The surface this antibody Fv covers on its target, a DUF1652 domain-containing protein from Pseudomonas, takes in the N-terminal tail and two helical stretches. The tail offers a methionine, the first helix presents an arginine beside hydrophobic side chains, and the later helix adds alanine, proline and a cluster of lysines.

Target sequence: MTLTTGDISRLFEIYMPAYACEASRMADGTVTLQFINKANRDVVTLPSLPTVQLSSAPAIKKLSKSLNEEFAVAIARRGVGA

Starting Fv: VH: QVQLQESGPGLVKPSETLSLTCTVSGFSVSDNSWHWVRQAPGKGLEWLGVISQSGETEYNTPFTSRLTISVDTSKNQFSLKLSSVTAADTAVYYCARDVDFAFDHWGQGTLVTVSS VL: EIVLTQSPDFQSVTPKEKVTITCRASQSDEYFIHWYQQKPDQSPKLLIKHDDMLQSGIPSRFSGSGSGTDFTLTINSLEAEDAATYYCQQIDDDSYTFGQGTKLEIK

Predicted complex (target, then binder):
Amino acid sequence: MTLTTGDISRLFEIYMPAYACEASRMADGTVTLQFINKANRDVVTLPSLPTVQLSSAPAIKKLSKSLNEEFAVAIARRGVGA
Amino acid sequence: QVQLQESGPGLVKPSETLSLTCTVSGFSVSDNSWHWVRQAPGKGLEWLGVISQSGETEYNTPFTSRLTISVDTSKNQFSLKLSSVTAADTAVYYCARDVDFAFDHWGQGTLVTVSS
Amino acid sequence: EIVLTQSPDFQSVTPKEKVTITCRASQSDEYFIHWYQQKPDQSPKLLIKHDDMLQSGIPSRFSGSGSGTDFTLTINSLEAEDAATYYCQQIDDDSYTFGQGTKLEIK
Repeated sequence: MTLTTGDISRLFEIYMPAYACEASRMADGTVTLQFINKANRDVVTLPSLPTVQLSSAPAIKKLSKSLNEEFAVAIARRGVGA
Repeated sequence: QVQLQESGPGLVKPSETLSLTCTVSGFSVSDNSWHWVRQAPGKGLEWLGVISQSGETEYNTPFTSRLTISVDTSKNQFSLKLSSVTAADTAVYYCARDVDFAFDHWGQGTLVTVSS
Repeated sequence: EIVLTQSPDFQSVTPKEKVTITCRASQSDEYFIHWYQQKPDQSPKLLIKHDDMLQSGIPSRFSGSGSGTDFTLTINSLEAEDAATYYCQQIDDDSYTFGQGTKLEIK
């Protein structure tokens, strides 16, 4: 079953509730994800992701766990610098 | 309010084709994926298959040779055909709406009996 | 092929007790589990989606947890109206497999 960009966005928002997510399919078939932190409105863009990482709901659950960890580290670094 | 209603014959003869329709109201059949699930008397739930927004279908493995799911957007319906039925196909048949890969709305179910 | 096994098949329980139902998948990948309640002669009702997301209108005594291959549905203080059959559902790439069900009765 082929996931829509809406499916992808909603799945990321389910597993990453601190963020809004917008998925866009690129002309080459890759997907670009834009995450907006709801608390501070910071935007993180992950350009041109291979479709294999986004090919199923389980794949998106797996990636969302990794992104939660990466985003938590990035926020902690910015807090130390501020 | 989204509502789903199964319809079709309650009695089907062995070797014939079981044919059911799910009428969707309060929502467009074009905007979601839609599932069929059945439950034999006294037994558990068995997923049969799905039709996606794009018209792609996926069927549970035991049914791949006998099951067809289709959509009629002009009537806001989707349908199930199960060929070559036997008594083992006697069950309550449910249609369901897919939201976030979960079935958030179900029809009331319709009993189909396969008997001579 | 995914096999989804619930435990127990049947449980007779006293009101106000804590009830735990388990759902075990045959593989350890990052799958989703949904939980459904079905009362006699009714359609199934979605309780929890995506492991732990309680649905609107479902009492807070219901909760879901787990990861990997082992997932649980917990009812923290059982009420008489919770007598029903409970199904877990695992979402794989192209498969929507239900567990065999767990029937709860009230003592």

Binder residues are labelled heavy or light, and numbering runs sequentially along each chain rather than by an antibody scheme. All structures and binding effects described here are computed predictions, not measurements. Each variant is made from, and compared with, the baseline, meaning the best design so far.

## Variant 1: light F32Y

Light Phe32, in CDR-L1, rests against target Leu11, Tyr15, Ala57 and Lys61, and F32Y adds a hydroxyl to its ring. The variant underperforms badly in silico and is dropped. It cannot be placed reliably on the target, so its contacts are unknown. One possibility is that this largely nonpolar site has no room for an added polar tip.

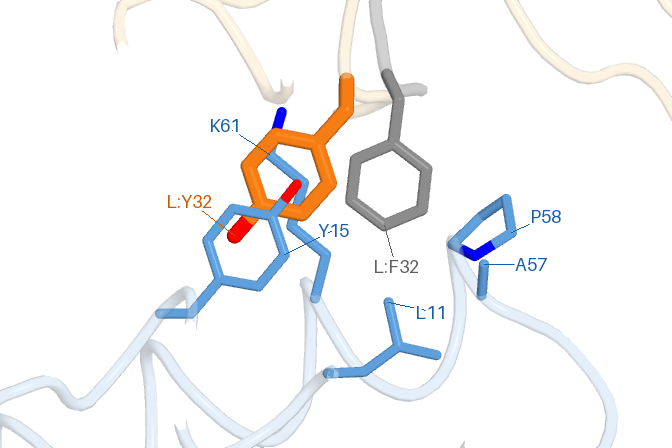
Light F32Y is laid onto the baseline pose near target Leu11, Tyr15, Ala57, Pro58 and Lys61, with the old side chain gray, the new one orange and target residues blue. Only one of the repeated predictions is pictured each time, with dashes for its possible hydrogen bonds; a bond that most other predictions lack is treated as absent in the text.

## Variant 2: heavy S52N and S54Q

In CDR-H2, heavy Ser52 touches target Met1, while heavy Ser54 has no consistent partner. Swapping both for amides, S52N and S54Q, is predicted to be helpful, and the pair enters the baseline. Heavy Asn52 stays against Met1, and heavy Gln54 just grazes target Thr2 and Thr4. The longer side chains may fit the tail more closely, but neither swap can be credited alone.

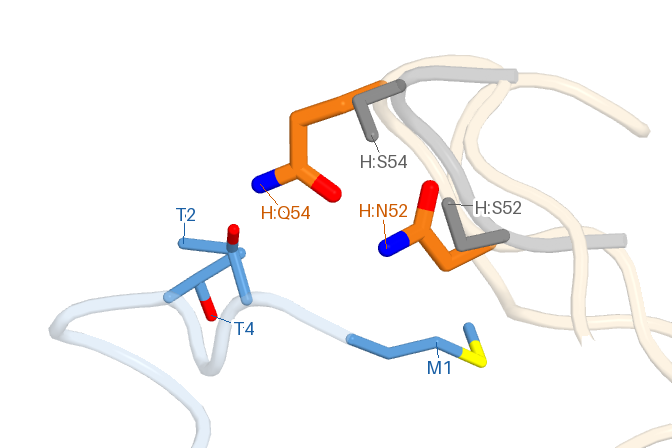
Heavy S52N and S54Q appear with target Met1, Thr2 and Thr4.

## Variant 3: light F32I

In the current baseline, light Phe32 lies against target Ala57 and Lys61. F32I replaces its flat ring with a smaller, branched hydrocarbon. This variant outperforms the baseline by a wide margin in silico and takes its place. Light Ile32 contacts target Tyr15, Ala57 and Pro58, which suggests that a compact nonpolar group nestles between the two helices better than a ring does.

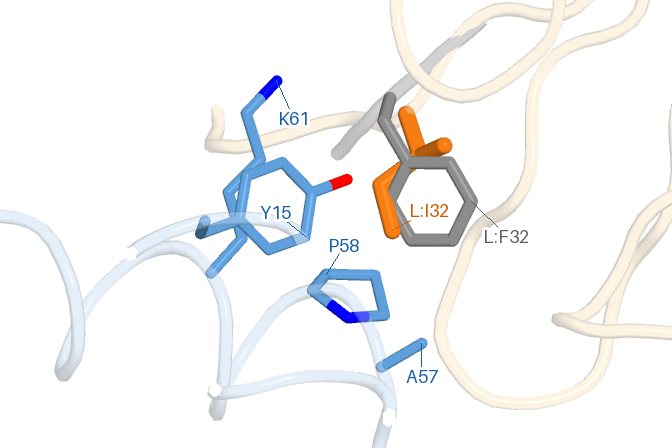
Light F32I is shown among target Tyr15, Ala57, Pro58 and Lys61.

## Variant 4: light I32R

I32R puts a long, positive side chain where light Ile32 meets target Tyr15, Ala57 and Pro58. The swap is predicted to be very harmful, so isoleucine stays. No trustworthy model of the complex emerges. Burying a charge is generally costly, and nearby target Lys61 could also repel the arginine.

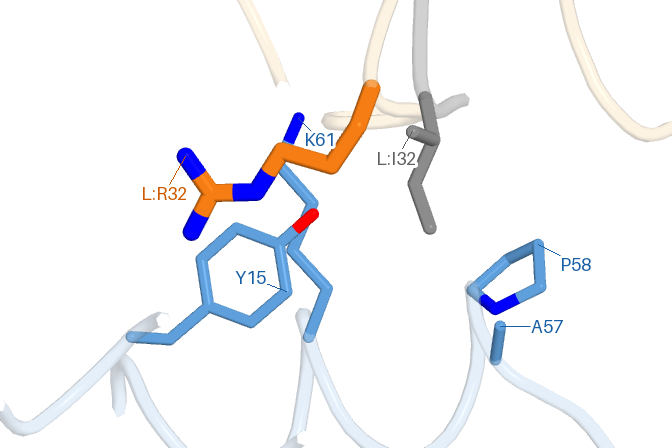
Light I32R is overlaid on the baseline pose with target Tyr15, Ala57, Pro58 and Lys61.

## Variant 5: heavy D100P and light D51L

Heavy Asp100, in CDR-H3, forms a salt bridge with target Arg10 and touches target Ile14, while light Asp51, in CDR-L2, pairs with target Lys61. With D100P and D51L together, the variant severely underperforms in silico and is discarded. Its position on the target is uncertain. Neither new residue can form a salt bridge, and proline may distort the loop, but the blame cannot be divided between the swaps.

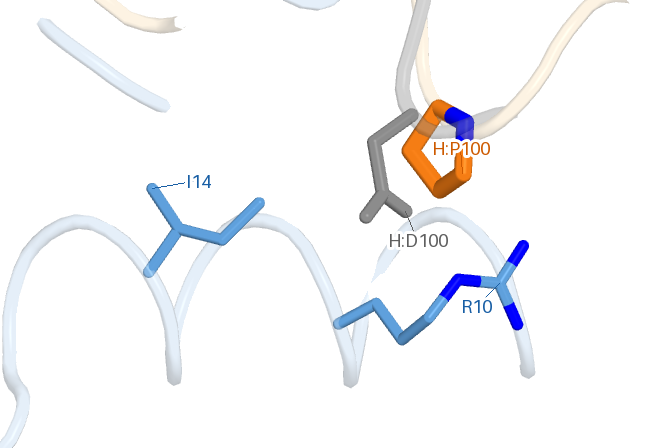
Heavy D100P is superimposed on the baseline pose beside target Arg10 and Ile14.

## Variant 6: heavy Q54T and E58L

Q54T shortens heavy Gln54, which brushes target Thr2 and Thr4, and E58L removes the charge of heavy Glu58, which leans on target Met1. The pair is predicted to be harmless but brings no gain, so the baseline stands. Heavy Thr54 has no lasting contact, and heavy Leu58 only skims Met1. The contacts given up probably contribute little, unless the swaps offset each other.

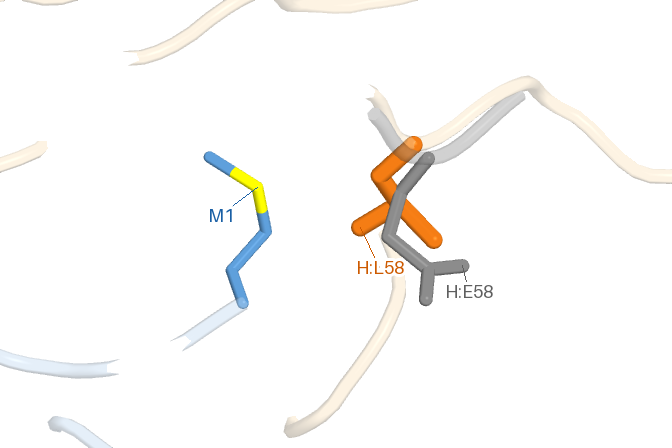
Heavy E58L is drawn next to target Met1.

## Variant 7: light E30D

Light Glu30 lies along target Lys61 and forms salt bridges with both it and target Lys65. E30D shortens the acid by one carbon. In silico the variant is level with the baseline, and it is not kept. Light Asp30 retains the bridge to Lys65 and touches target Lys62 in place of Lys61. The flexible lysines apparently accommodate an acid of either length.

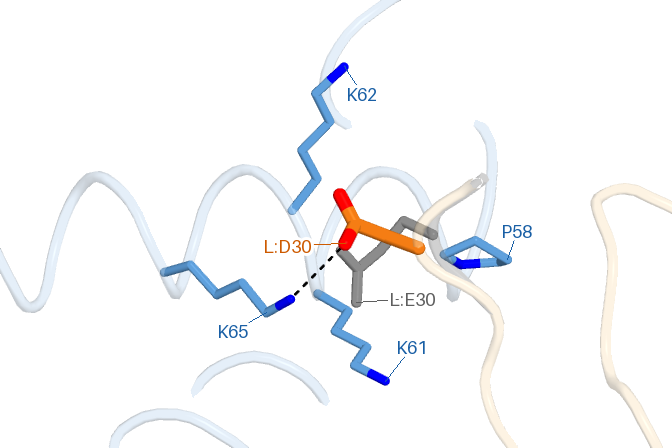
Light E30D appears with target Pro58, Lys61, Lys62 and Lys65.

## Variant 8: light Y31P and D92G

Light Tyr31 hydrogen-bonds through its backbone to target Lys61, and light Asp92, in CDR-L3, makes glancing contact with target Pro58. Combining Y31P and D92G gives a variant that outperforms the baseline in silico, and both swaps are carried forward.

Light Pro31 keeps the backbone bond, and light Gly92 still only grazes Pro58. The differences lie among the neighbours: light Asp29 gains a salt bridge to target Lys62, and light Ile32 now reaches Lys61, although light Glu30 loses its bridge to that lysine. Proline restricts a backbone and glycine frees it, so either or both may help the loops settle against the helix.

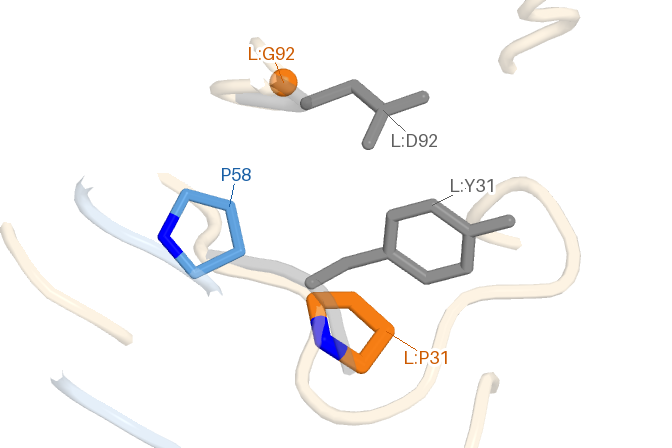
Light Y31P and D92G are shown with target Pro58.

## Variant 9: heavy E58L and light D52S

Heavy Glu58 sits against target Met1, whereas light Asp52 makes no regular contact. Together, E58L and D52S are predicted to be neutral, and neither is retained. Heavy Leu58 still meets Met1, and light Ser52 remains unengaged. Light Glu30 recovers its bridge to target Lys61, but light Asp29 loses its bridge to target Lys62, light Glu30 leaves that lysine, and light Asp94 loses its hydrogen bond to the Met1 backbone. These shifts may roughly cancel.

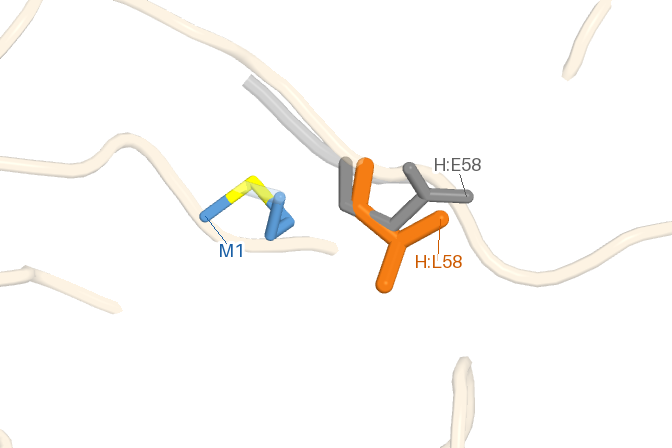
Target Met1 is drawn beside the heavy E58L swap.

## Variant 10: light I32M and H50F

Light Ile32 now touches target Tyr15, Ala57, Pro58 and Lys61. Light His50, in CDR-L2, rests on target Ile14 and Tyr15 and hydrogen-bonds to the latter. Making I32M and H50F together is predicted to be harmful, and the baseline is unchanged.

Light Met32 holds only Tyr15 and Ala57. Light Phe50 adds target Leu11 to its contacts but cannot make the hydrogen bond, and heavy Asp100 slips off Ile14. A looser methionine fit, the missing bond or both could be responsible.

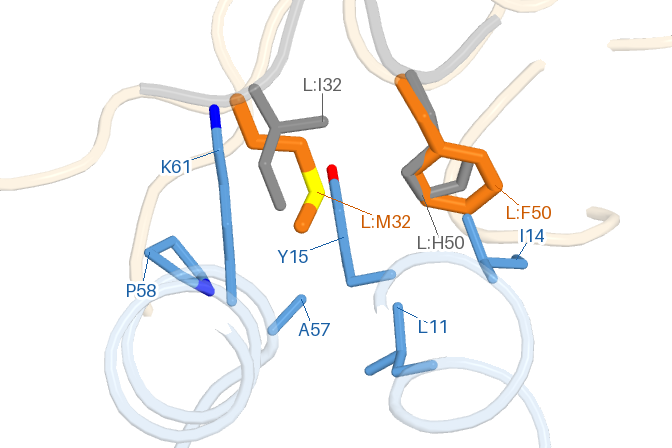
Light I32M and H50F appear among target Leu11, Ile14, Tyr15, Ala57, Pro58 and Lys61.

## Variant 11: heavy E58L

Here E58L alone replaces heavy Glu58, the neighbour of target Met1. The variant ties with the baseline in silico and is set aside. Heavy Leu58 keeps the Met1 contact, and the light-chain contacts shift just as in variant 9, so those shifts do not require light D52S. Met1 seems equally well served by leucine or by the carbon stem of glutamate.

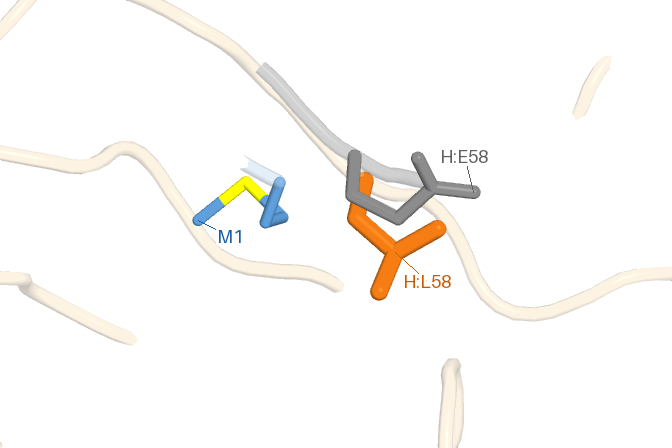
The single swap heavy E58L is shown with target Met1.

## Variant 12: heavy A102Y

Heavy Ala102, in CDR-H3, has no stable contact with the target, and A102Y gives it a large aromatic ring. The predicted effect is harmless, without benefit, and alanine remains. Heavy Tyr102 finds no partner either. Light Lys49, a framework residue, no longer sits near the similarly charged target Arg10, while light Met53 loses touch with target Ile14. Reduced repulsion may balance the lost packing.

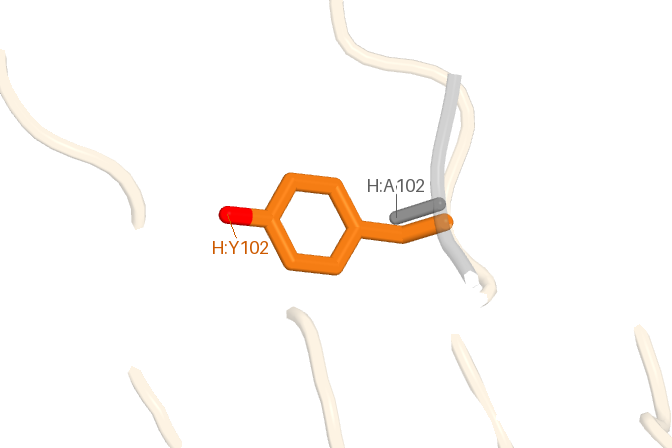
Heavy A102Y is shown with no target residue near enough to draw.

## Variant 13: heavy A102Y and light Y96F

Heavy A102Y is now joined by Y96F, which strips the hydroxyl from light Tyr96 in CDR-L3. Neither original residue engages the target consistently. The variant performs about like the baseline in silico and is not adopted. Both new rings stay clear of steady contact, the indirect changes of variant 12 recur, and heavy Asp100 comes near another acid, target Asp7. The two positions probably tolerate these swaps because they lie outside the main contacts.

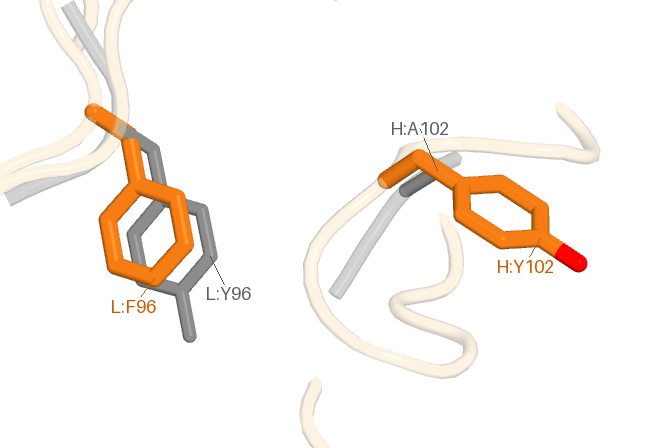
Heavy A102Y and light Y96F appear without target residues, none being within drawing range.

## Variant 14: light I32L

I32L moves the branch point of light Ile32, which touches target Tyr15, Ala57, Pro58 and Lys61, one carbon farther from the backbone. The variant underperforms in silico, so isoleucine is kept. Light Leu32 contacts only Ala57 and Lys61. Elsewhere, heavy Glu56 gains contact with target Met1 and light Lys49 parts from target Arg10, evidently without compensating. Since the two side chains are isomers, shape is a likelier explanation than size or hydrophobicity.

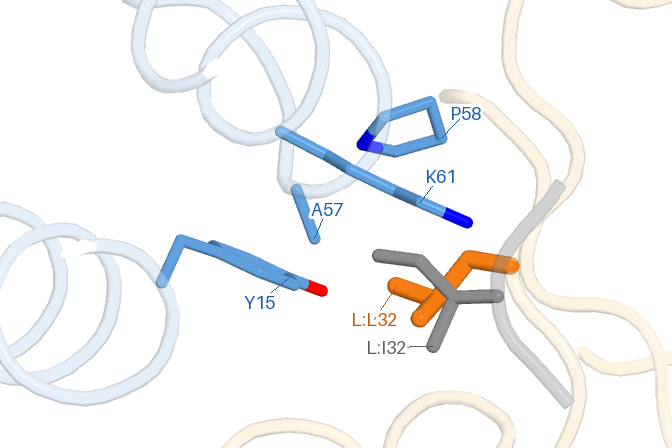
Light I32L is drawn with target Tyr15, Ala57, Pro58 and Lys61.

## Variant 15: heavy D100Y

Heavy Asp100 lies against target Arg10 and Ile14 and forms a salt bridge with the arginine. D100Y, an acid-to-aromatic swap, is predicted to be harmless, though no improvement, and is not carried forward. Heavy Tyr100 rests on target Asp7 and Arg10. Light Lys49 is no longer close to Arg10, and light Asp94 loses its bond to the backbone of target Met1. Ring packing may substitute for the salt bridge, which suggests that losing this bridge does not by itself explain variant 5.

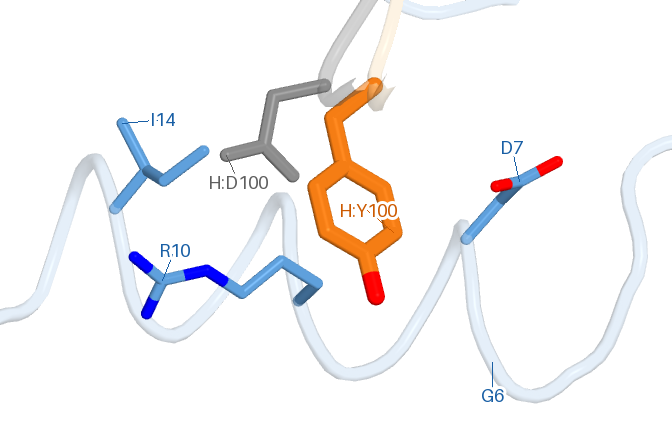
Heavy D100Y appears with target Gly6, Asp7, Arg10 and Ile14.

## Variant 16: heavy T57M

Heavy Thr57, in CDR-H2, scarcely reaches target Met1, and T57M makes it longer and less polar. In silico the swap makes no clear difference, and the baseline holds. Heavy Met57 is just as marginal, probably because it sits at the rim of the interface. Heavy Gln54 gains a hydrogen bond to the backbone of target Thr2, with no evident benefit.

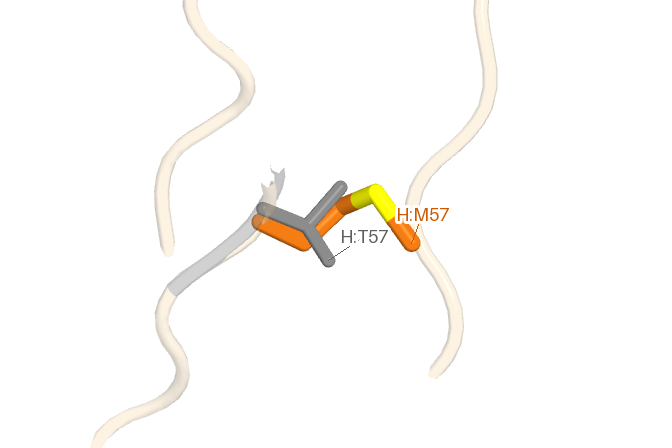
Heavy T57M is shown alone, as no target residue is close enough to include.

## What the target asks of a binder

The best design is variant 8, which carries heavy S52N and S54Q with light Y31P, F32I and D92G. It far outperforms the starting Fv in silico, and its interface is modelled with confidence.

Final Fv: VH: QVQLQESGPGLVKPSETLSLTCTVSGFSVSDNSWHWVRQAPGKGLEWLGVINQQGETEYNTPFTSRLTISVDTSKNQFSLKLSSVTAADTAVYYCARDVDFAFDHWGQGTLVTVSS VL: EIVLTQSPDFQSVTPKEKVTITCRASQSDEPIIHWYQQKPDQSPKLLIKHDDMLQSGIPSRFSGSGSGTDFTLTINSLEAEDAATYYCQQIGDDSYTFGQGTKLEIK

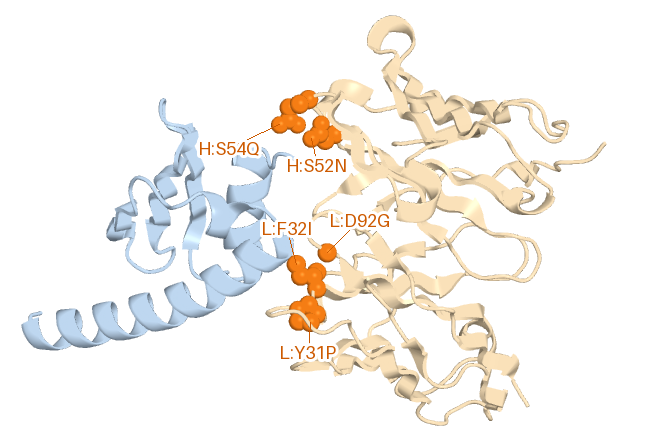
The whole final complex shows the target in pale blue, the binder in pale orange and side chains that differ from the start as orange spheres.

Most clearly, the predictions favor a compact, beta-branched hydrophobic residue at light position 32, where isoleucine spans target Tyr15, Ala57, Pro58 and Lys61. Leucine does worse there, and phenylalanine, tyrosine and arginine far worse. Light Pro31 and Gly92 are favored as a pair.

Around this centre, the favored design answers target Lys62, Lys65 and Lys61 with acids at light positions 29, 30 and 51, and either acid serves at 30. Light His50 offers target Tyr15 both a ring and a hydrogen bond, while heavy Phe101 covers target Leu3, Asp7, Leu11 and Ala57, although neither is tested alone. Heavy position 100 can face target Arg10 with aspartate or tyrosine. At the target's tail, the predictions favor the amide pair of heavy Asn52 and Gln54, alongside hydrogen bonds from heavy Glu56 and light Asp94.

The combinations to avoid, by prediction, are heavy D100P with light D51L, and light I32M with H50F. Extra bulk or hydrophobicity at heavy positions 57, 58 and 102 is tolerated but brings no predicted gain.